# Substitutions in a nanobody against KdsC

The target was the bacterial 3-deoxy-D-manno-octulosonate 8-phosphate phosphatase KdsC.

Target sequence: MGEYNIAPRILPLKMLIVDIDGVLSDGKIIYGTGELELKNFCVKDGLGLYFLTRSGMLQLAIITGKEGEIVKKRGEELGASEIYTGYPEKMTAYDKILERYGLCDDEVAFIGDDIIDIPVMQRVGFAVAPKDAVLRTKKVAHYVTRSPAGRGAVREVAELIFAIKRADFHGIELSNVKLG

Starting nanobody, numbered sequentially like the target: EVQLQASGGGFVQPGGSLRLSCAASGYTSGLFMIGWFRQAPGKEREFVSAINMPRRVVTYYADSVKGRFTISRDNSKNTVYLQMNSLRAEDTATYYCAPTNRIGDRFSPSGLGYWGQGTQVTVSS

The predicted pose of the binder on its target:
């Protein structure tokens, strides 16, 4: 159950899939008057994902039920291979990604925060929930982050994956890998 | 931490064939995708073909090479191959292999991969 016990789930990973709201964002709804749309994102998540995707070790995909230019803009900034907006039933987008990229379930990590995420989380090789995800979603996760959504949760997962894959390549005992 | 070395180029007449090899060393088990790119003098580097590294094989081709080029891999040798058939003068270029990112329908080398010098392919009568 400790962090080193998740290494067999992390080593086969080829893709990380994340939602926007309640994963990359803090999950809050911001109302205003007029046509202004706002979302808060964590800069630290962006840098962590950048190093993962630039390394060529993992691809990033986004599945969200929301539509909008903010989601597309953020996904493009992060270098996401796929940005599936308007998919409240995330399994459909998930299956499309597996087919398009030649992936098996155990090669995918998924970060979800709410009960609609559970069906995909139960399929993937590495299911993650942010600290502030709903309780039922956290119960199906293989790992619950110490950081909340929109405040470094995704950065934490990126660092974890990188640390374990790098330690394995260098022959470092995975029980000795410190997680941040 | 991954090094890729392209080889197998040469001179060939139009209509001829060549097989390029991309030998990988270092942390190859972590790679997602390897792609071939080419650059002719005075032109921008362009995508040629890519193959994923996950267990189920998926291949991708630029429109200009579909039906003529075939990409494959032999993971036991850490090598990716590009079989180039029906070669044309416009295929003349230096060919490189690199760890590759896919963003939508676009393929680009990852910024952390090592390219090497590439291998020259010259198609001339």
């Amino acid at each position: 159950m400790g962090e080193y016990n998740i290494a067999p789930r992390i080593l086969p990973l080829k893709m990380l899939i994340v939602d926007i709201d309640g994963v990359l964002s803090d999950g809050k709804i911001i109302y205003g008057t007029g046509e202004l749309e706002l979302k808060n994102f964590c800069v630290k998540d962006g840098l962590g994902l950048y190093f993962l995707t630039r390394s060529g070790m993992l691809q990033l995909a986004i599945i969200t039920g929301k539509e909008g230019e903010i989601v597309k803009k953020r996904g493009e900034e992060l270098g996401a291979s796929e940005i599936y907006t308007g998919y409240p039933e995330k399994m459909t987008a998930y299956d499309k990604i597996l087919e398009r990229y030649g992936l098996c379930d155990d090669e995918v990590a998924f970060i979800g925060d709410d009960i609609i995420d559970i069906p995909v989380m139960q399929r993937v090789g590495f299911a993650v929930a942010p600290k502030d995800a709903v309780l039922r979603t956290k119960k199906v996760a293989h790992y619950v982050t110490r950081s909340p959504a929109g405040r470094g949760a995704v950065r934490e997962v990126a660092e974890l994956i990188f640390a374990i894959k790098r330690a394995d390549f260098h022959g470092i005992e995975l029980s000795n890998v410190k997680l941040g | 931490e991954v090094q890729l070395q392209a080889s197998g180029g040469g001179f060939v007449q139009p209509g001829g064939s060549l097989r390029l090899s991309c030998a990988a060393s270092g942390y190859t088990s972590g790679l997602f995708m390897i792609g071939w790119f080419r650059q002719a003098p005075g032109k921008e580097r362009e995508f040629v073909s890519a193959i994923n590294m996950p267990r189920r094989v998926v291949t991708y081709y630029a429109d200009s090479v579909k039906g003529r080029f075939t990409i494959s891999r032999d993971n036991s040798k850490n090598t990716v191959y590009l079989q180039m058939n029906s070669l044309r003068a416009e295929d003349t270029a230096t060919y490189y292999c690199a760890p590759t990112n896919r963003i939508g329908d676009r393929f680009s080398p990852s910024g952390l991969g090592y390219w090497g010098q590439g291998t020259q392919v010259t198609v001339s009568s």

All structures and effects on binding here are a prediction model's best guesses, not measurements.

## Trial 1: I103E and S110Q

The model suggested that I103E with S110Q left affinity lower than in the starting design. These CDR3 positions had only grazed the target, near its S81 and R54 respectively, and neither new side chain found a steady partner. The pose shifted, and hydrogen bonds to target K14, Q59 and S81 were lost.

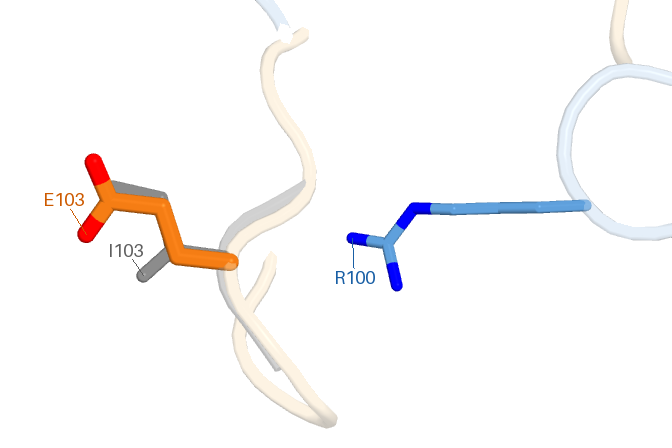
I103E near target R100, with the old binder overlaid on the new pose (old side chain gray, new orange, target blue). Only one of the repeated predictions is pictured each time, with dashes for its possible hydrogen bonds; the text counts only contacts that most of the models share.

## Trial 2: G26I, R56W and I103S

In the G26I, R56W and I103S variant, predicted recognition was far poorer. Binder R56, in CDR2, had lain against target G102 and C104 and hydrogen-bonded to the backbone of target L103. Tryptophan lacks arginine's flexible reach, but the variant could not be placed reliably, so the cause remained uncertain.

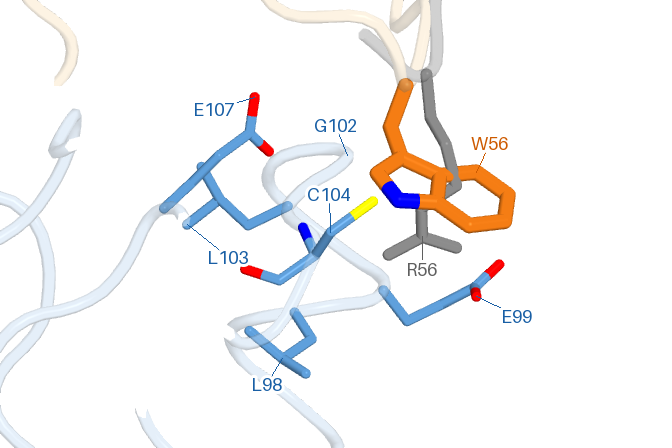
R56W overlaid on the earlier pose, near target G102, L103 and C104.

## Trial 3: G26T, R102G and G111S

Following G26T, R102G and G111S, the modelled complex was far less stable. Binder R102, in CDR3, had rested on target R100 and Y101 while its backbone bonded to target Q59 and S81. None of the new residues made steady contact. Glycine removed the side chain and may also have loosened the loop.

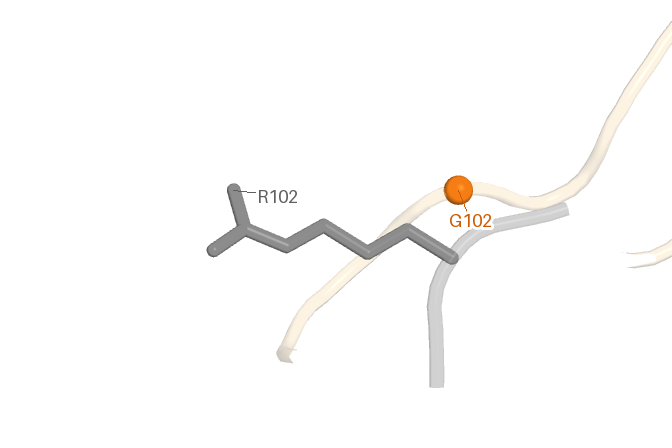
R102G, with the old binder overlaid on the new pose and no target residue close enough to draw.

## Trial 4: R56V and R102D

The computed verdict on R56V with R102D was greatly reduced binding. Aspartate might seem a good partner for target R100, but both substitutions replaced long interface side chains with short ones. No trustworthy pose emerged to show which mattered.

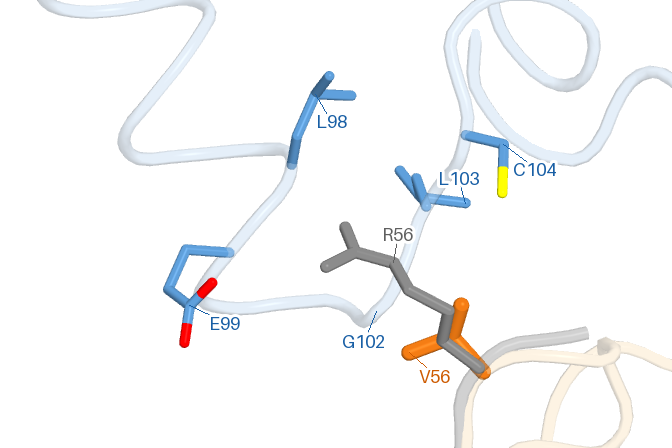
R56V overlaid on the earlier pose, near target G102, L103 and C104.

## Trial 5: Y27M, V58T and S110R

The model suggested that Y27M, V58T and S110R lowered affinity. In CDR1, methionine kept the tyrosine's contacts with target M57, K165 and F169 and added R166, while binder T58 stayed peripheral. Binder R110 pressed against target R54, and repulsion between the positive charges may have contributed.

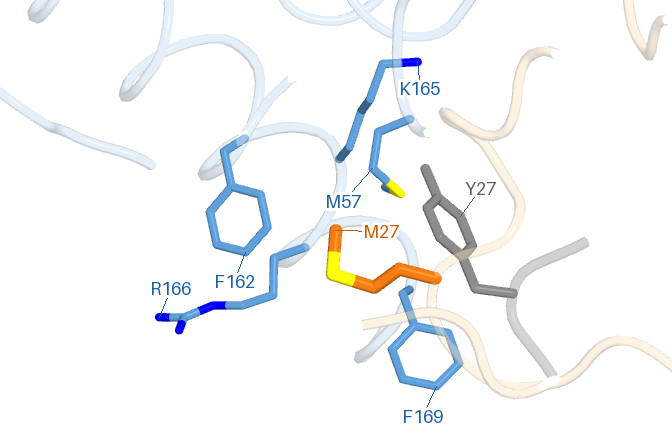
Y27M beside target M57, K165, R166 and F169.

## Trial 6: N52F, R102M and L112A

In the N52F, R102M and L112A variant, predicted recognition was much poorer, with no dependable pose. Phenylalanine could not reproduce binder N52's hydrogen bond to the backbone of target Y101, and alanine offered less than leucine to target R54 and S55. Methionine removed the like charge beside target R100, but that did not rescue the combination.

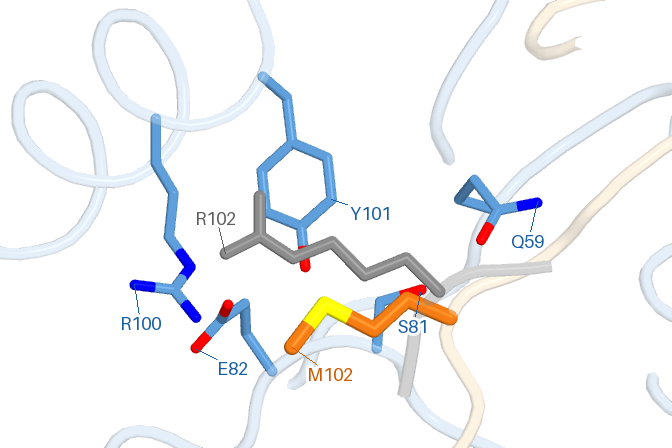
R102M overlaid on the earlier pose, near target Q59, S81, R100 and Y101.

## Trial 7: F32Y, P54G and S110T

Following F32Y, P54G and S110T, the modelled complex was more stable, and this variant became the working design. In CDR1, Y32 kept the phenylalanine's contacts with target G56, Q59 and Y101, traded packing on K14 for L103, and added a hydrogen bond to the backbone of target Y101, presumably through its hydroxyl.

In CDR2, G54 gave up the proline's packing on target K14 and L103. In CDR3, T110 settled against target R54 and hydrogen-bonded to its backbone, where serine had scarcely made contact. The new bonds offered a plausible explanation, though no substitution was tested alone.

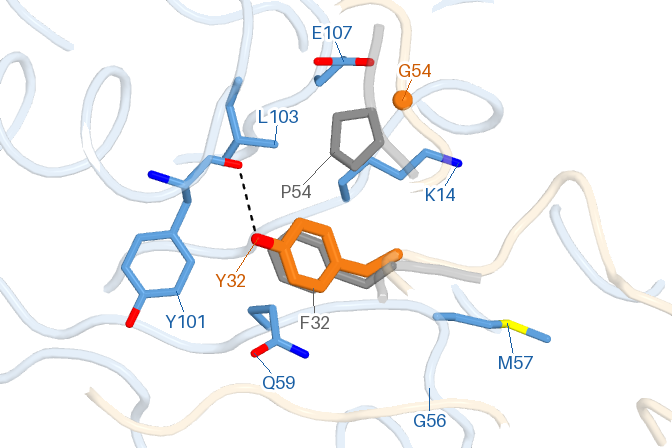
F32Y and P54G near target K14, G56, Q59, Y101 and L103.

## Trial 8: R56M, R102K and G111Y

The computed verdict on R56M, R102K and G111Y was much weaker binding than in the working design. Binder K102 formed a salt bridge with target E82, and binder Y111 lay against target R54 and S55. However, position 102 lost its bonds to target Q59 and R100, and methionine lost R56's bonds to the target backbone at L98 and L103. Binder Y32 also let go of target Y101 and L103. The new contacts apparently could not compensate.

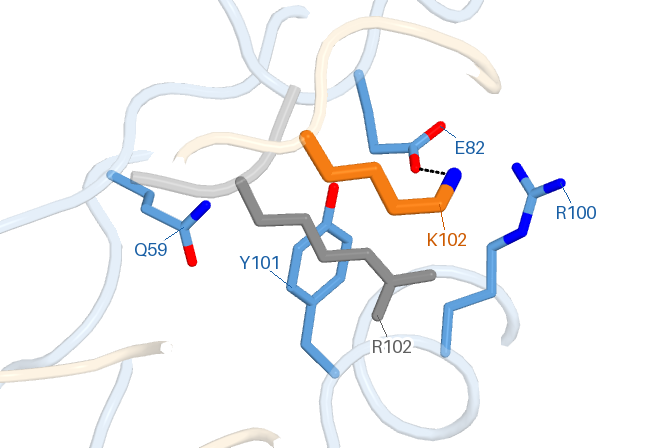
R102K among target Q59, E82, R100 and Y101.

## Trial 9: L31F and R55K

The model suggested that L31F with R55K raised affinity, and both were carried into the working design. Binder F31 kept the leucine's contacts with target K14 and G56, and its larger ring reached target F169, as did binder V2. In CDR2, K55 preserved the salt bridge to target D106 and added packing against D106 and E107. Closer fit at either site could have explained the gain.

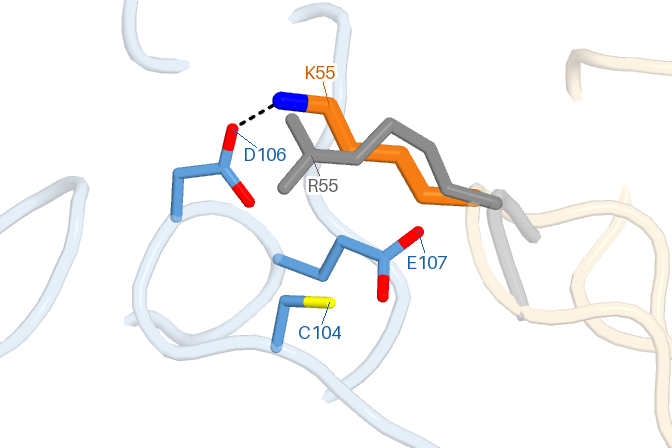
R55K beside target C104, D106 and E107.

## Trial 10: F31L and R102P

In the F31L and R102P variant, predicted recognition was far poorer than in the working design. Binder L31 no longer reached target F169. Binder P102 rested on target R100 and Y101, but the arginine's hydrogen bonds vanished, as did binder G104's bond to target S81. Proline has no backbone NH to donate and may have distorted this stretch of CDR3.

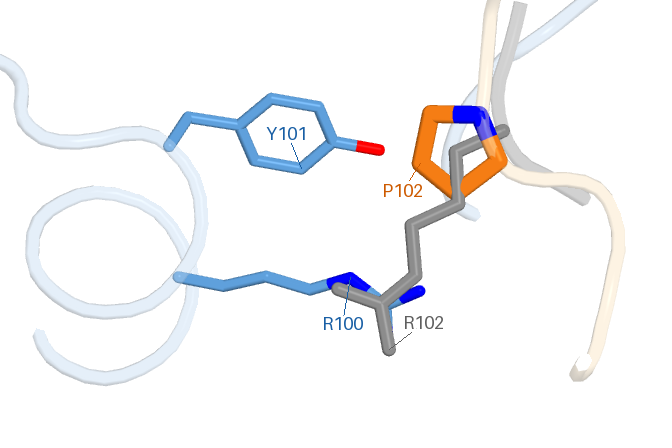
R102P near target R100 and Y101, with the old binder overlaid on the new pose.

## Trial 11: F31L and N52D

Following F31L and N52D, the modelled complex was far less stable and its pose uncertain. Binder N52 had been hydrogen-bonding to the backbone of target G102, and aspartate lacks its amide donor. Leucine at 31 had been tolerated earlier, which cast suspicion on N52D without isolating it.

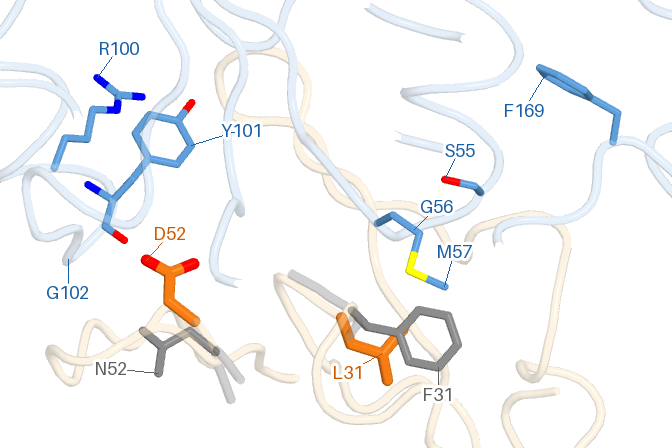
F31L and N52D near target G56, Y101, G102 and F169.

## Trial 12: G30H and I103L

The computed verdict on G30H with I103L was essentially unchanged binding, and neither was kept. In CDR1, histidine nestled against target K165, D168 and F169 and hydrogen-bonded to K165 and D168, where glycine had made only glancing contact. Leucine at binder position 103 sat on target S81 as isoleucine had. The contacts did not explain why no gain followed.

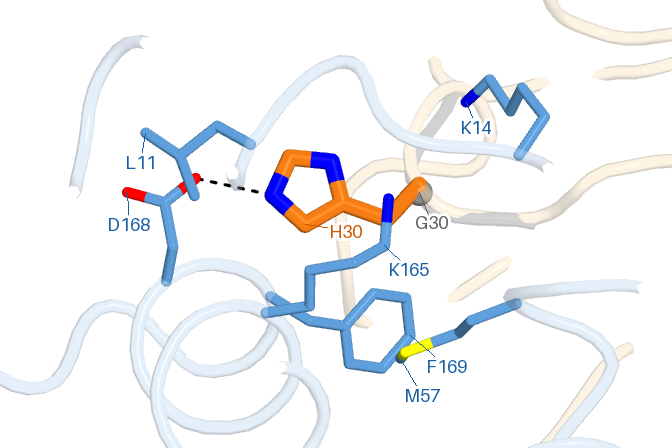
G30H beside target K165, D168 and F169.

## Trial 13: Y27D and N101S

The model suggested that Y27D with N101S left affinity about where it was, so the working design stood. Aspartate gave up the tyrosine's packing on target D168 and F169 and put a like charge near D168. Serine lost binder N101's hydrogen bonds to target T53 and Q59. These contacts therefore appeared dispensable.

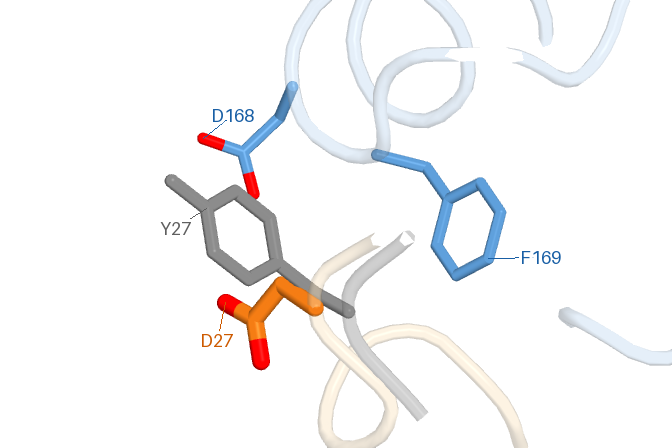
Y27D near target D168 and F169.

## Trial 14: F31L, N101P and R102P

In the F31L, N101P and R102P variant, predicted recognition was much poorer. Binder L31 again missed target F169, and the adjacent CDR3 prolines lost the hydrogen bonds to target T53, Q59, S81 and R100. The pose shifted, and binder Y32's bonds to target G56 and Y101 broke. Since serine at 101 had been tolerated, a constrained backbone seemed a likelier cause than loss of the asparagine side chain.

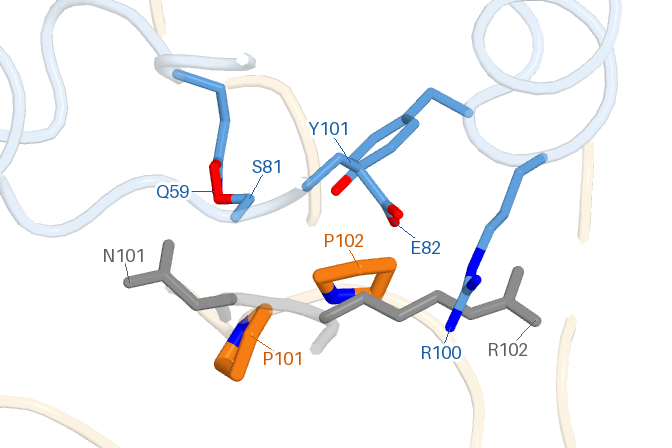
R102P and N101P near target Q59, S81, R100 and Y101, with the old binder overlaid on the new pose.

## Trial 15: Y32D and G111F

Following Y32D and G111F, the modelled complex was far less stable. Binder D32 hydrogen-bonded to target Q59 but lost the tyrosine's hold on target Y101 and L103, while binder F111 lay against target R54. Polar contacts may have been a poor exchange for an aromatic ring, although every variant replacing G111 also fared badly.

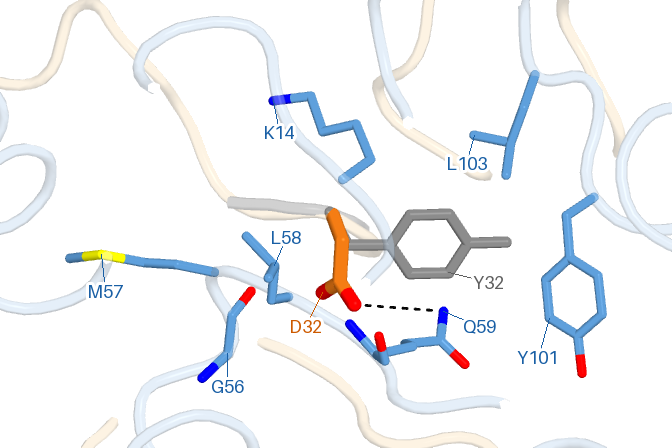
Y32D among target K14, G56, Q59, Y101 and L103.

## The final design

The best design came from trial 9. It carried L31F, F32Y, P54G, R55K and S110T, had a confidently modelled interface, and was predicted to bind far better than the start.

Final sequence: EVQLQASGGGFVQPGGSLRLSCAASGYTSGFYMIGWFRQAPGKEREFVSAINMGKRVVTYYADSVKGRFTISRDNSKNTVYLQMNSLRAEDTATYYCAPTNRIGDRFSPTGLGYWGQGTQVTVSS

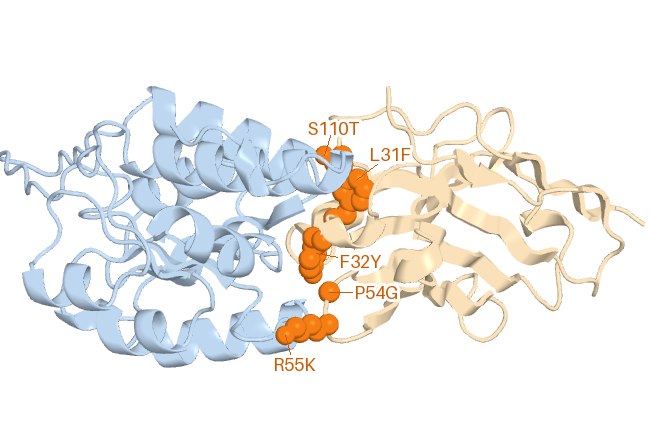
The final complex, with the target pale blue, the binder pale orange and the side chains that differ from the start as orange spheres.

## What this target wants from a binder

The predictions favored aromatic side chains in CDR1: phenylalanine at 31 against target G56 and F169, and tyrosine at 32 against target Q59, Y101 and L103. In CDR2 they favored an amide at 52, glycine at 54, lysine at 55 facing target D106, and arginine at 56 along target G102 and C104.

In CDR3 they favored arginine at 102 on target Y101, with the backbone at 102 and 104 free to bond to target S81, and aspartate at 105 paired with target R100. A small polar threonine at 110 and leucine at 112 suited the surface around target R54.

Binder positions 27, 30, 101 and 103 tolerated some change. The predictions argued against replacing binder N52, R56, R102 or G111, putting proline at 101 or 102, making position 32 acidic, or placing a positive charge at 110. Because substitutions always came in combination, each of these preferences remains an inference.